Engineer: A loop methionine, offering both its side chain and its backbone, lies between the helices of this site on a GatB/YqeY domain-containing protein from Sulfurimonas sp.

The target sequence is: MLLRETINQDVKTAMKAKDTKKRDALRLLTSAFKQIEVDERKELSDEDVIKIIQKQVKSRNDSIVQYKVAGRDDLMQVELDEIAFYMPYLPAQMSDEELSSAVSAIIQEVG

The starting 90-residue minibinder is: SSEDEEERRRDDRDLDRAIARLKFMKQVLYNLEMRYDRSKADGDDDDDDDDGARAKRASLLSLYLRVAAKYYQTAARVSAARRARRRRAQ

Here is the predicted structure of the unmutated complex.
């Protein structure tokens, strides 16, 4: 199943569970997908969807820095909650050591 | 026959492993891209505009492109293996 469809289904699940925070956070993603489709006039692949989610997480991390400086822990927590809803759709994070080892193994692999 | 069924099971396992390798390579590409984007953003700061930061970004791009080439090669082989399997099953 396409990642976008998985996200659409998770919006429905959040609605049924009356989890309005999760529903609204995921609707921000689906709105971004729609906007990019219109702006670029193309159907989004899973790779496109992942890149859009990455940008949403980055934007929220930038906001967290600003809210932390301003002493606005309440707003910072909203951003943290939304990031937590988005992270499961992204590829797993790797440490620098894990990444270096994986890259070396892939490049040295024959066939 | 039992020989045909065993060959079919082996081919399925090989295809599953190749698909898992593609997924793993996508994870690696994602992690390389994140580091490249962060090094580019950090390059707007004074310390990140030196030769070390520029060399790091170039190294990350080189590694990204090499892994992407391996990904594409593997994806093409997986596609070909799927087509060959369909023809044999007919």
């Amino acid at each position: 199943m396409l990642l976008r469809e998985t996200i659409n289904q998770d919006v429905k699940t959040a609605m049924k569970a009356k989890d309005t925070k999760k529903r609204d956070a995921l609707r921000l993603l689906t709105s971004a997908f729609k906007q990019i489709e219109v702006d670029e006039r193309k159907e989004l692949s899973d790779e496109d969807v992942i890149k859009i989610i990455q940008k949403q997480v980055k934007s929220r991390n930038d906001s967290i820095v600003q809210y932390k400086v301003a002493g606005r822990d309440d707003l910072m927590q909203v951003e943290l909650d939304e990031i937590a809803f988005y992270m499961p759709y992204l590829p797993a994070q790797m440490s620098d050591e894990e990444l270096s080892s994986a890259v070396s193994a892939i490049i040295q692999e024959v066939g | 026959s039992s020989e045909d069924e065993e060959e079919r099971r082996r081919d399925d396992r090989d295809l599953d492993r190749a698909i898992a390798r593609l997924k793993f390579m996508k994870q690696v590409l994602y992690n390389l891209e994140m580091r490249y984007d962060r090094s580019k953003a950090d390059g707007d700061d004074d310390d990140d505009d030196d030769d070390g930061a520029r060399a790091k970004r170039a190294s990350l791009l080189s590694l990204y492109l090499r892994v992407a080439a391996k990904y594409y090669q593997t994806a093409a082989r997986v596609s070909a293996a799927r087509r060959a399997r369909r023809r044999r099953a007919q």

Analyst: All structures and binding outcomes here come from computation, not measurement. That methionine is target M94. In the binder's first helix, F24 and V28 rest against it, while N31 and R35 hydrogen-bond to its backbone. The second helix covers target V103, I106 and I107.

Engineer: Take M34L+R35E+R77S. Binder M34 grazes target Q54 and Q93, R35 also meets D96 and L99, and R77 bonds to the G111 backbone. How does this variant rank against the start?

Analyst: Far below it in predicted binding, with no reliable placement on the target. Glutamate at 35 would turn a salt bridge with target D96 into repulsion, a plausible cause, though no replacement is isolated.

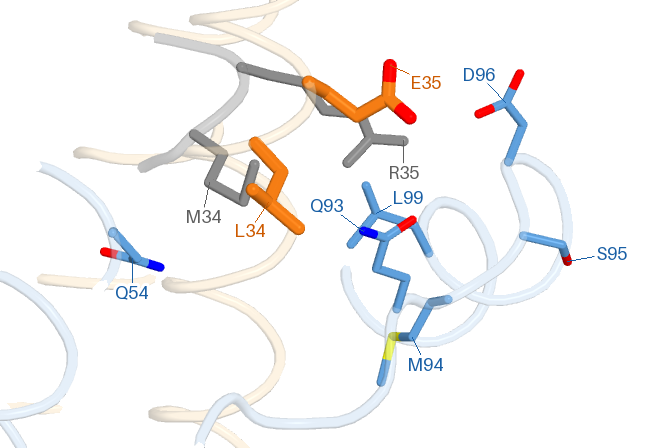
R35E and M34L near target Q54, M94 and D96, with old side chains gray, new ones orange and target residues blue. These views use one predicted model apiece and draw its polar contacts as dashes; only those that persist from model to model count as bonds in the text.

Engineer: Binder E33 only brushes target Q54. Is the binder improved by E33Y?

Analyst: It appears not; predicted binding worsens sharply. No dependable complex emerges. The old contact explains little, but a bulky ring may not fit here.

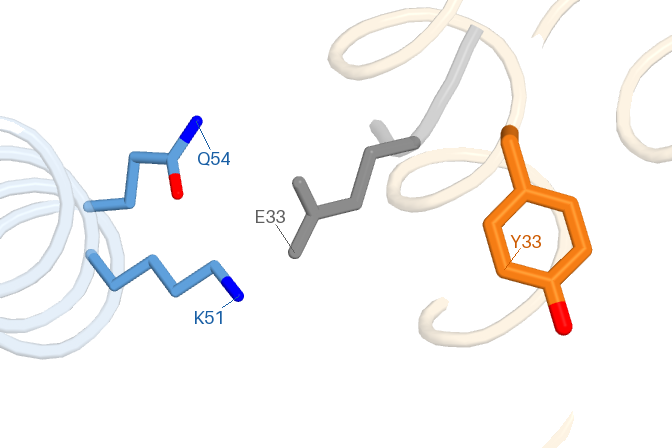
E33Y laid onto the earlier pose, near target K51 and Q54.

Engineer: Binder M25 lies against target I106, and L32 against L99 and V103. Does M25Y+L32I weaken binding?

Analyst: No, modelled binding looks unaffected, so neither is kept. Both new side chains retain those hydrophobic partners, which probably explains the tolerance. Y25 adds a hydrogen bond to target E109, while binder F24 loses M94.

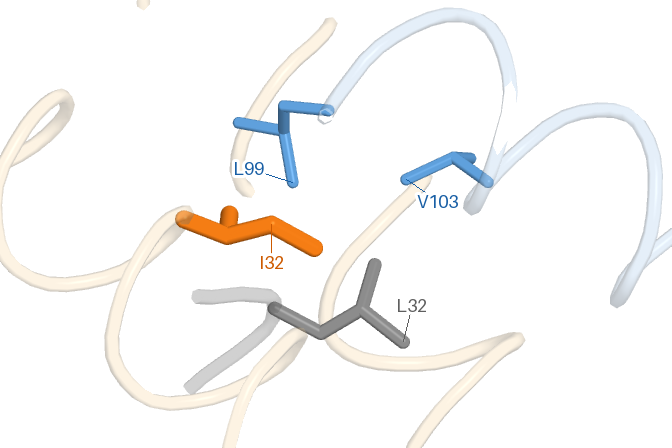
L32I beside target L99 and V103.

Engineer: Binder K26 skims target E47, and V67, in the second helix, sits against V103 and I106. Does K26I+V67A favour or disfavour binding?

Analyst: It strongly disfavours binding in the prediction, leaving the pose uncertain. Alanine may leave a gap over the hydrophobic patch, though losing the lysine could also matter.

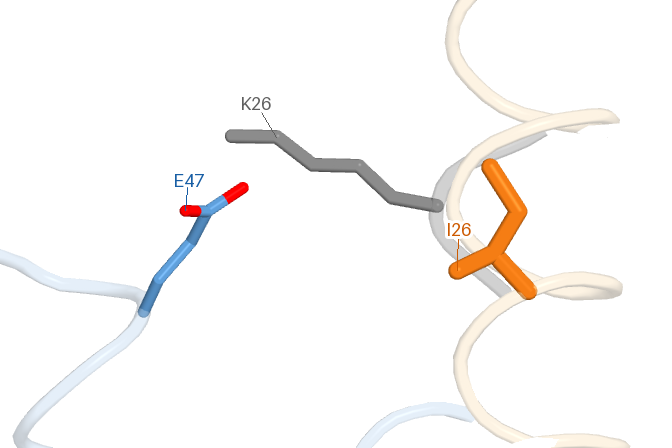
K26I laid onto the earlier pose, near target E47.

Engineer: Binder N31 bonds to the target backbone at A92 and M94. K70 does so at E109 and touches I106. Where does N31G+K70S rank?

Analyst: Level with the start in computed binding, so the start remains the working design. G31 and S70 lose those bonds and merely graze target L99 and I106, respectively. Binder E33 and D37 gain salt bridges to target K58, which may compensate.

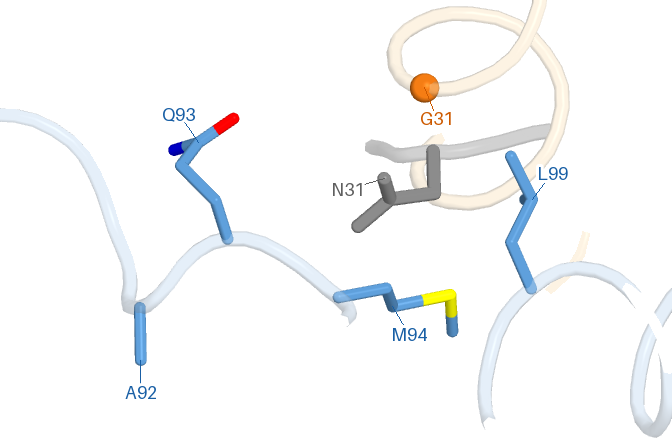
N31G beside target A92, Q93, M94 and L99.

Engineer: Binder A41, late in the first helix, has no lasting target contact. Does A41I improve the binder?

Analyst: It appears so; predicted binding strengthens, and I41 enters the working design. It rests on target I64 and makes a backbone hydrogen bond with K68. Binder E33 and D37 pair with target K58, while Q27 and Y30 lose some contact with the target loop. The larger hydrophobic side chain probably extends the interface to a surface alanine cannot reach.

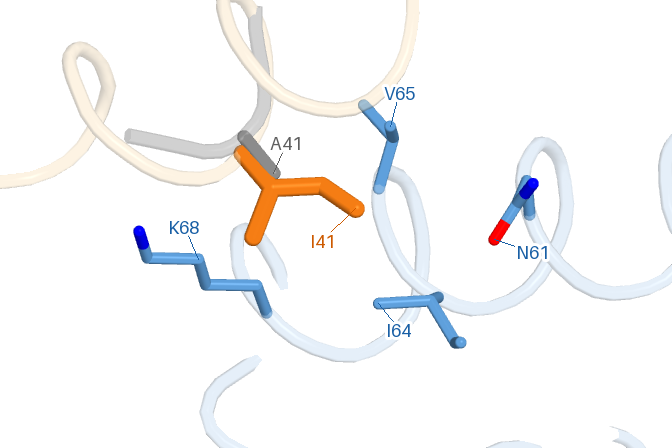
A41I near target N61, I64, V65 and K68, with the old binder laid onto the new pose.

Engineer: Binder K23 has marginal contact with target E47, and L63, in the second helix, covers V103. Does K23Y+L63I weaken binding?

Analyst: Yes, the predicted loss is large. Y23 finds no stable partner, and I63 meets target I107 instead. Binder R66, V67 and K70 lose their contacts with I107, V103 and I106, respectively. Isoleucine's branching near the backbone may upset this helix's fit, but the tyrosine could share responsibility.

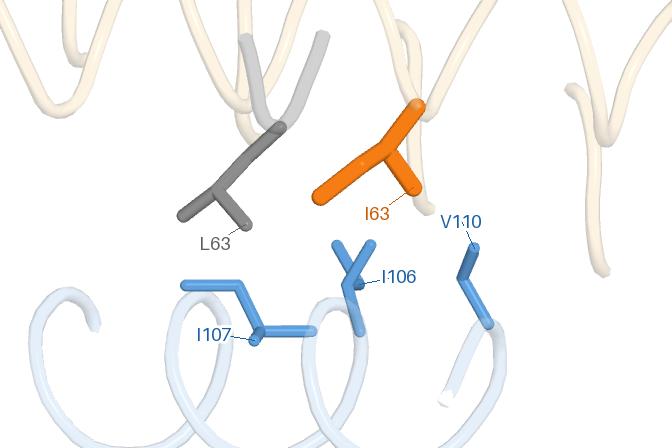
L63I near target I106, I107 and V110, with the old binder laid onto the new pose.

Engineer: Binder M25 contacts target I106, and loop residue D45 leans on K68. Does M25K+D45F favour or disfavour binding?

Analyst: It is expected to favour binding, and both replacements carry forward. K25 keeps I106 and takes over from binder R21 in a salt bridge with target E109. Lysine seems suited to this spot, with a hydrocarbon stem for packing and a charged tip. F45 lies against target K68 and V69. Either change could be responsible.

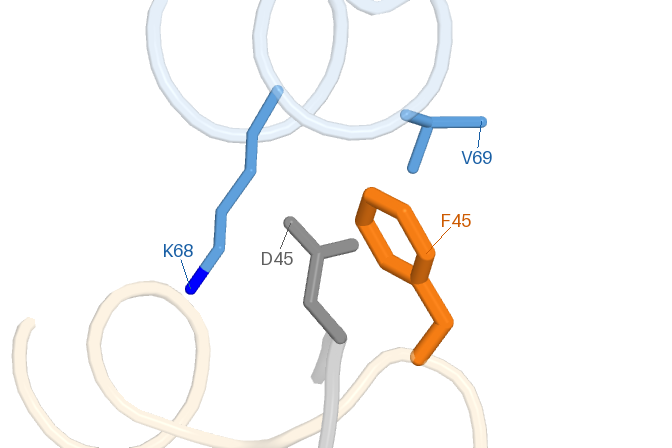
D45F beside target K68 and V69.

Engineer: Binder E7, early in the first helix, makes no regular target contact. How does E7Q rank against the working design?

Analyst: Level in the prediction, and it is not adopted. Binder K40 picks up target V65, but Q7 is presumably too remote to matter.

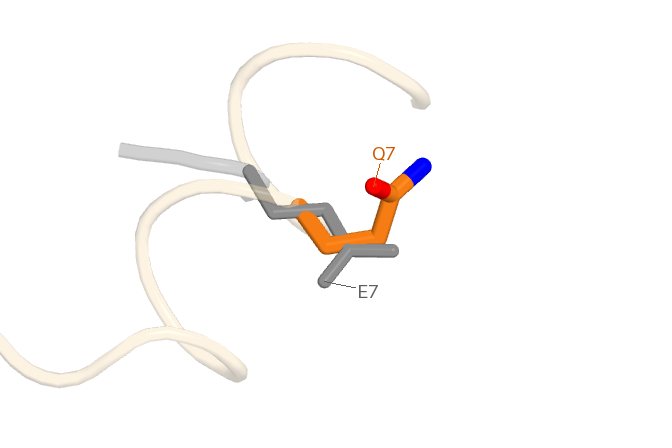
E7Q, with no target residue close enough to draw.

Engineer: Binder F45 touches target K68 and V69. Is F45Q an improvement?

Analyst: It appears not; computed binding hardly changes, and F45 stays. Q45 has no persistent contact, so the ring seems dispensable. The earlier gain may therefore come from K25 or from removing D45.

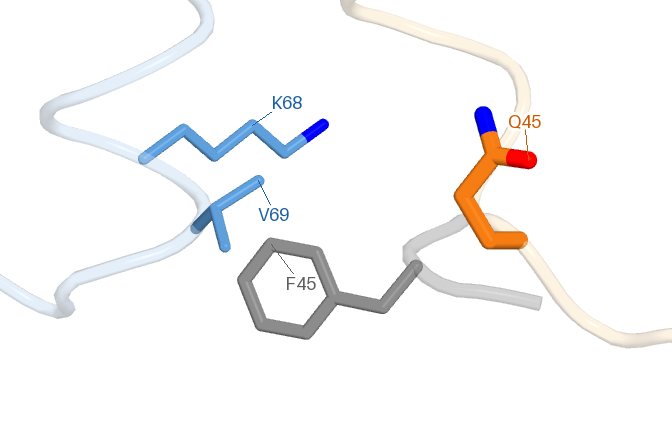
F45Q beside target K68 and V69.

Engineer: Binder E33 now lies along target K58 and forms a salt bridge with it. Does E33Q weaken binding?

Analyst: No, it strengthens predicted binding and joins the working design. Q33 stays against K58 without the salt bridge. Binder M34 gains target M87, while K23 loses a salt bridge to E47. With binder D37 already paired to K58, another acid may be unnecessary, though the contacts do not fully explain the gain.

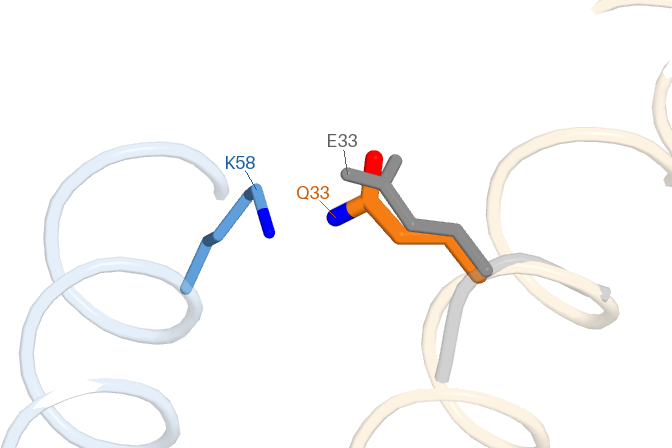
E33Q beside target K58.

Engineer: Binder K26 pairs with target E47 but sits near the positive K51. Y30 touches target Q54, and loop residue G43 grazes K68. Does K26N+Y30F+G43A favour or disfavour binding?

Analyst: It favours binding in the model, and all three are kept. N26 meets target K51 and hydrogen-bonds to Q54. F30 nestles among Q54, V57, M87 and L90, while A43 has no firm contact. Binder Y71 also gains a hydrogen bond to K51. Relieving charge repulsion and removing a hydroxyl from hydrophobic surroundings are both plausible causes, but they cannot be separated.

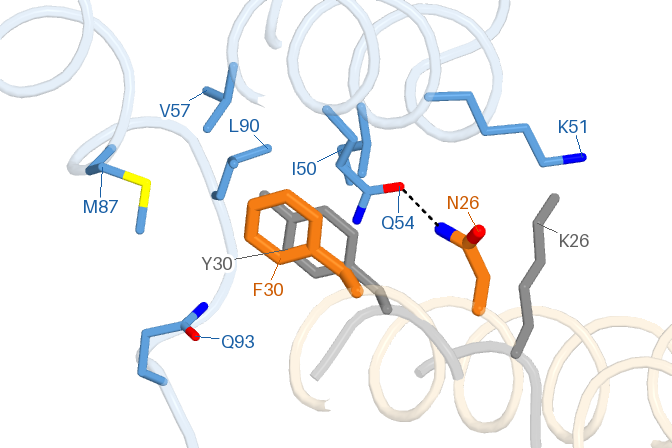
Y30F and K26N among target K51, Q54, V57, M87 and L90.

Engineer: Binder Q33 contacts target K58, and M34 covers V57 and M87. K70 spans I106 and I107 and bonds to the E109 backbone. Is Q33Y+M34L+K70L predicted to improve on the working design?

Analyst: No, it is a large predicted step backward, without a trustworthy bound arrangement. Tyrosine at 33 is the leading suspect, given its earlier effect alone, although the other replacements may contribute.

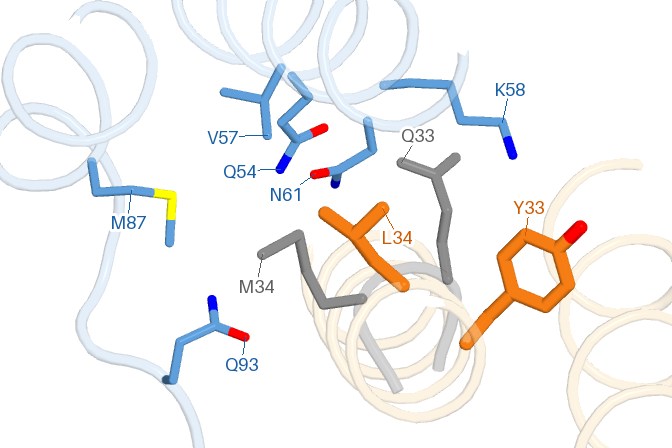
M34L and Q33Y laid onto the earlier pose, near target V57, K58 and M87.

Engineer: Binder R21 now lacks a stable partner, while N31 bonds to the target M94 backbone and touches L99. Where does R21Q+N31Q rank?

Analyst: Level with the working design in predicted binding, so it is set aside. Q21 stays unengaged. Q31 keeps those contacts and adds target Q93, suggesting that either amide can serve.

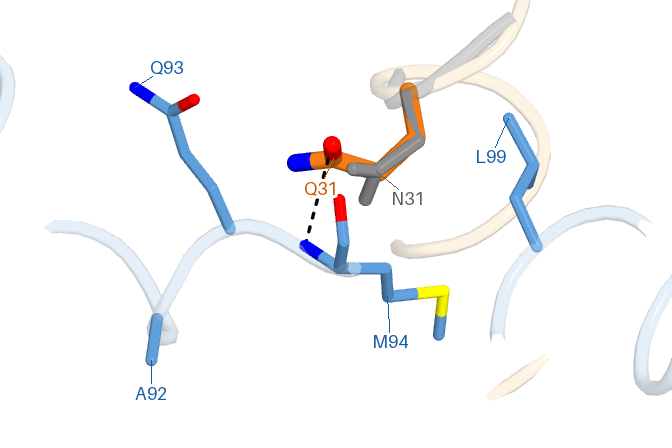
N31Q beside target Q93, M94 and L99.

Engineer: Binder Q33 rests against target K58. Does Q33D improve the binder?

Analyst: It appears not; modelled binding is about the same, and Q33 stays. The shorter D33 scarcely reaches K58, while binder D37 settles against that lysine. An acid is thus tolerated, so charge removal alone is unlikely to explain glutamine's advantage over glutamate.

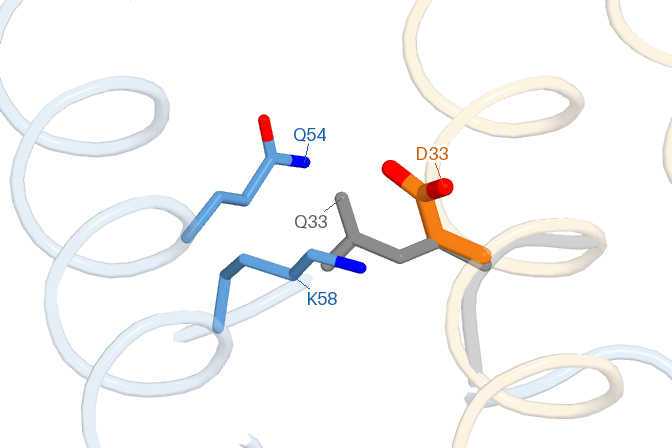
Q33D beside target Q54 and K58.

Engineer: Binder D4 has no consistent contact, Q27 touches target P91, and N31 engages M94 and L99. Does D4T+Q27N+N31Q weaken binding?

Analyst: No, predicted binding looks unaffected, and the variant is not adopted. T4 remains free, N27 keeps P91, and Q31 again holds the M94 backbone while adding Q93. These conservative swaps probably preserve the same fit.

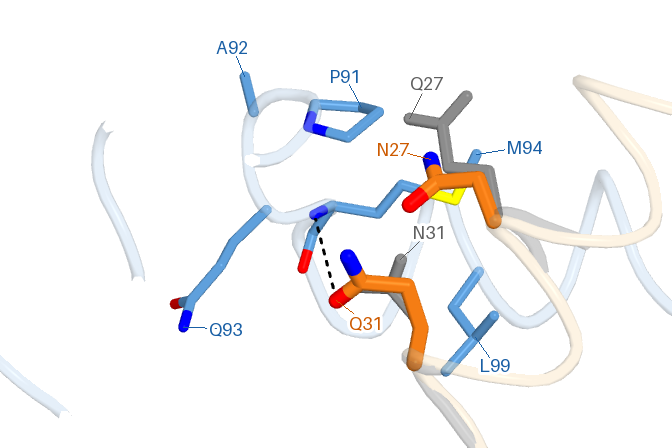
N31Q and Q27N along target P91, Q93, M94 and L99.

Engineer: Which design is best overall?

Analyst: The one carrying M25K+K26N+Y30F+E33Q+A41I+G43A+D45F. It is predicted to bind far better than the start, with a confidently modelled interface.

Its sequence is: SSEDEEERRRDDRDLDRAIARLKFKNQVLFNLQMRYDRSKIDADFDDDDDDGARAKRASLLSLYLRVAAKYYQTAARVSAARRARRRRAQ

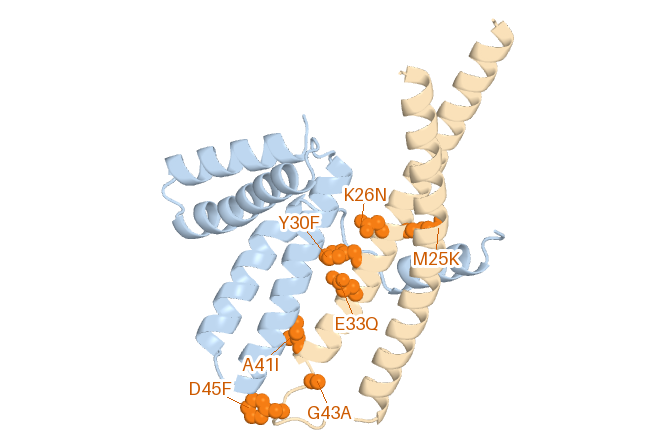
The final complex, with the target pale blue, the binder pale orange and side chains that differ from the start as orange spheres.

Engineer: What does this target want from a binder?

Analyst: The predictions favour hydrophobic coverage on both sides of the methionine loop. Binder F24, V28, L32, L63 and V67 cover the patch formed by target M94, L99, V103 and I106. On the other side, binder F30 and M34 cover V57 and M87, and I41 extends the interface to I64.

Around these patches, they favour positive residues at binder 25 and 35, facing target E109 and D96, and an acid at 37, facing K58. Neutral amides suit binder 26, beside target K51, and 33, beside K58. Only A41I and E33Q show their predicted benefit as single replacements, while positions 27, 31 and 45 allow some variation.

The clearest thing to avoid is tyrosine at binder 33. An acid at 35, leucine at 34, isoleucine at 63 and alanine at 67 also warrant caution, although their predicted losses all come in combination with other replacements.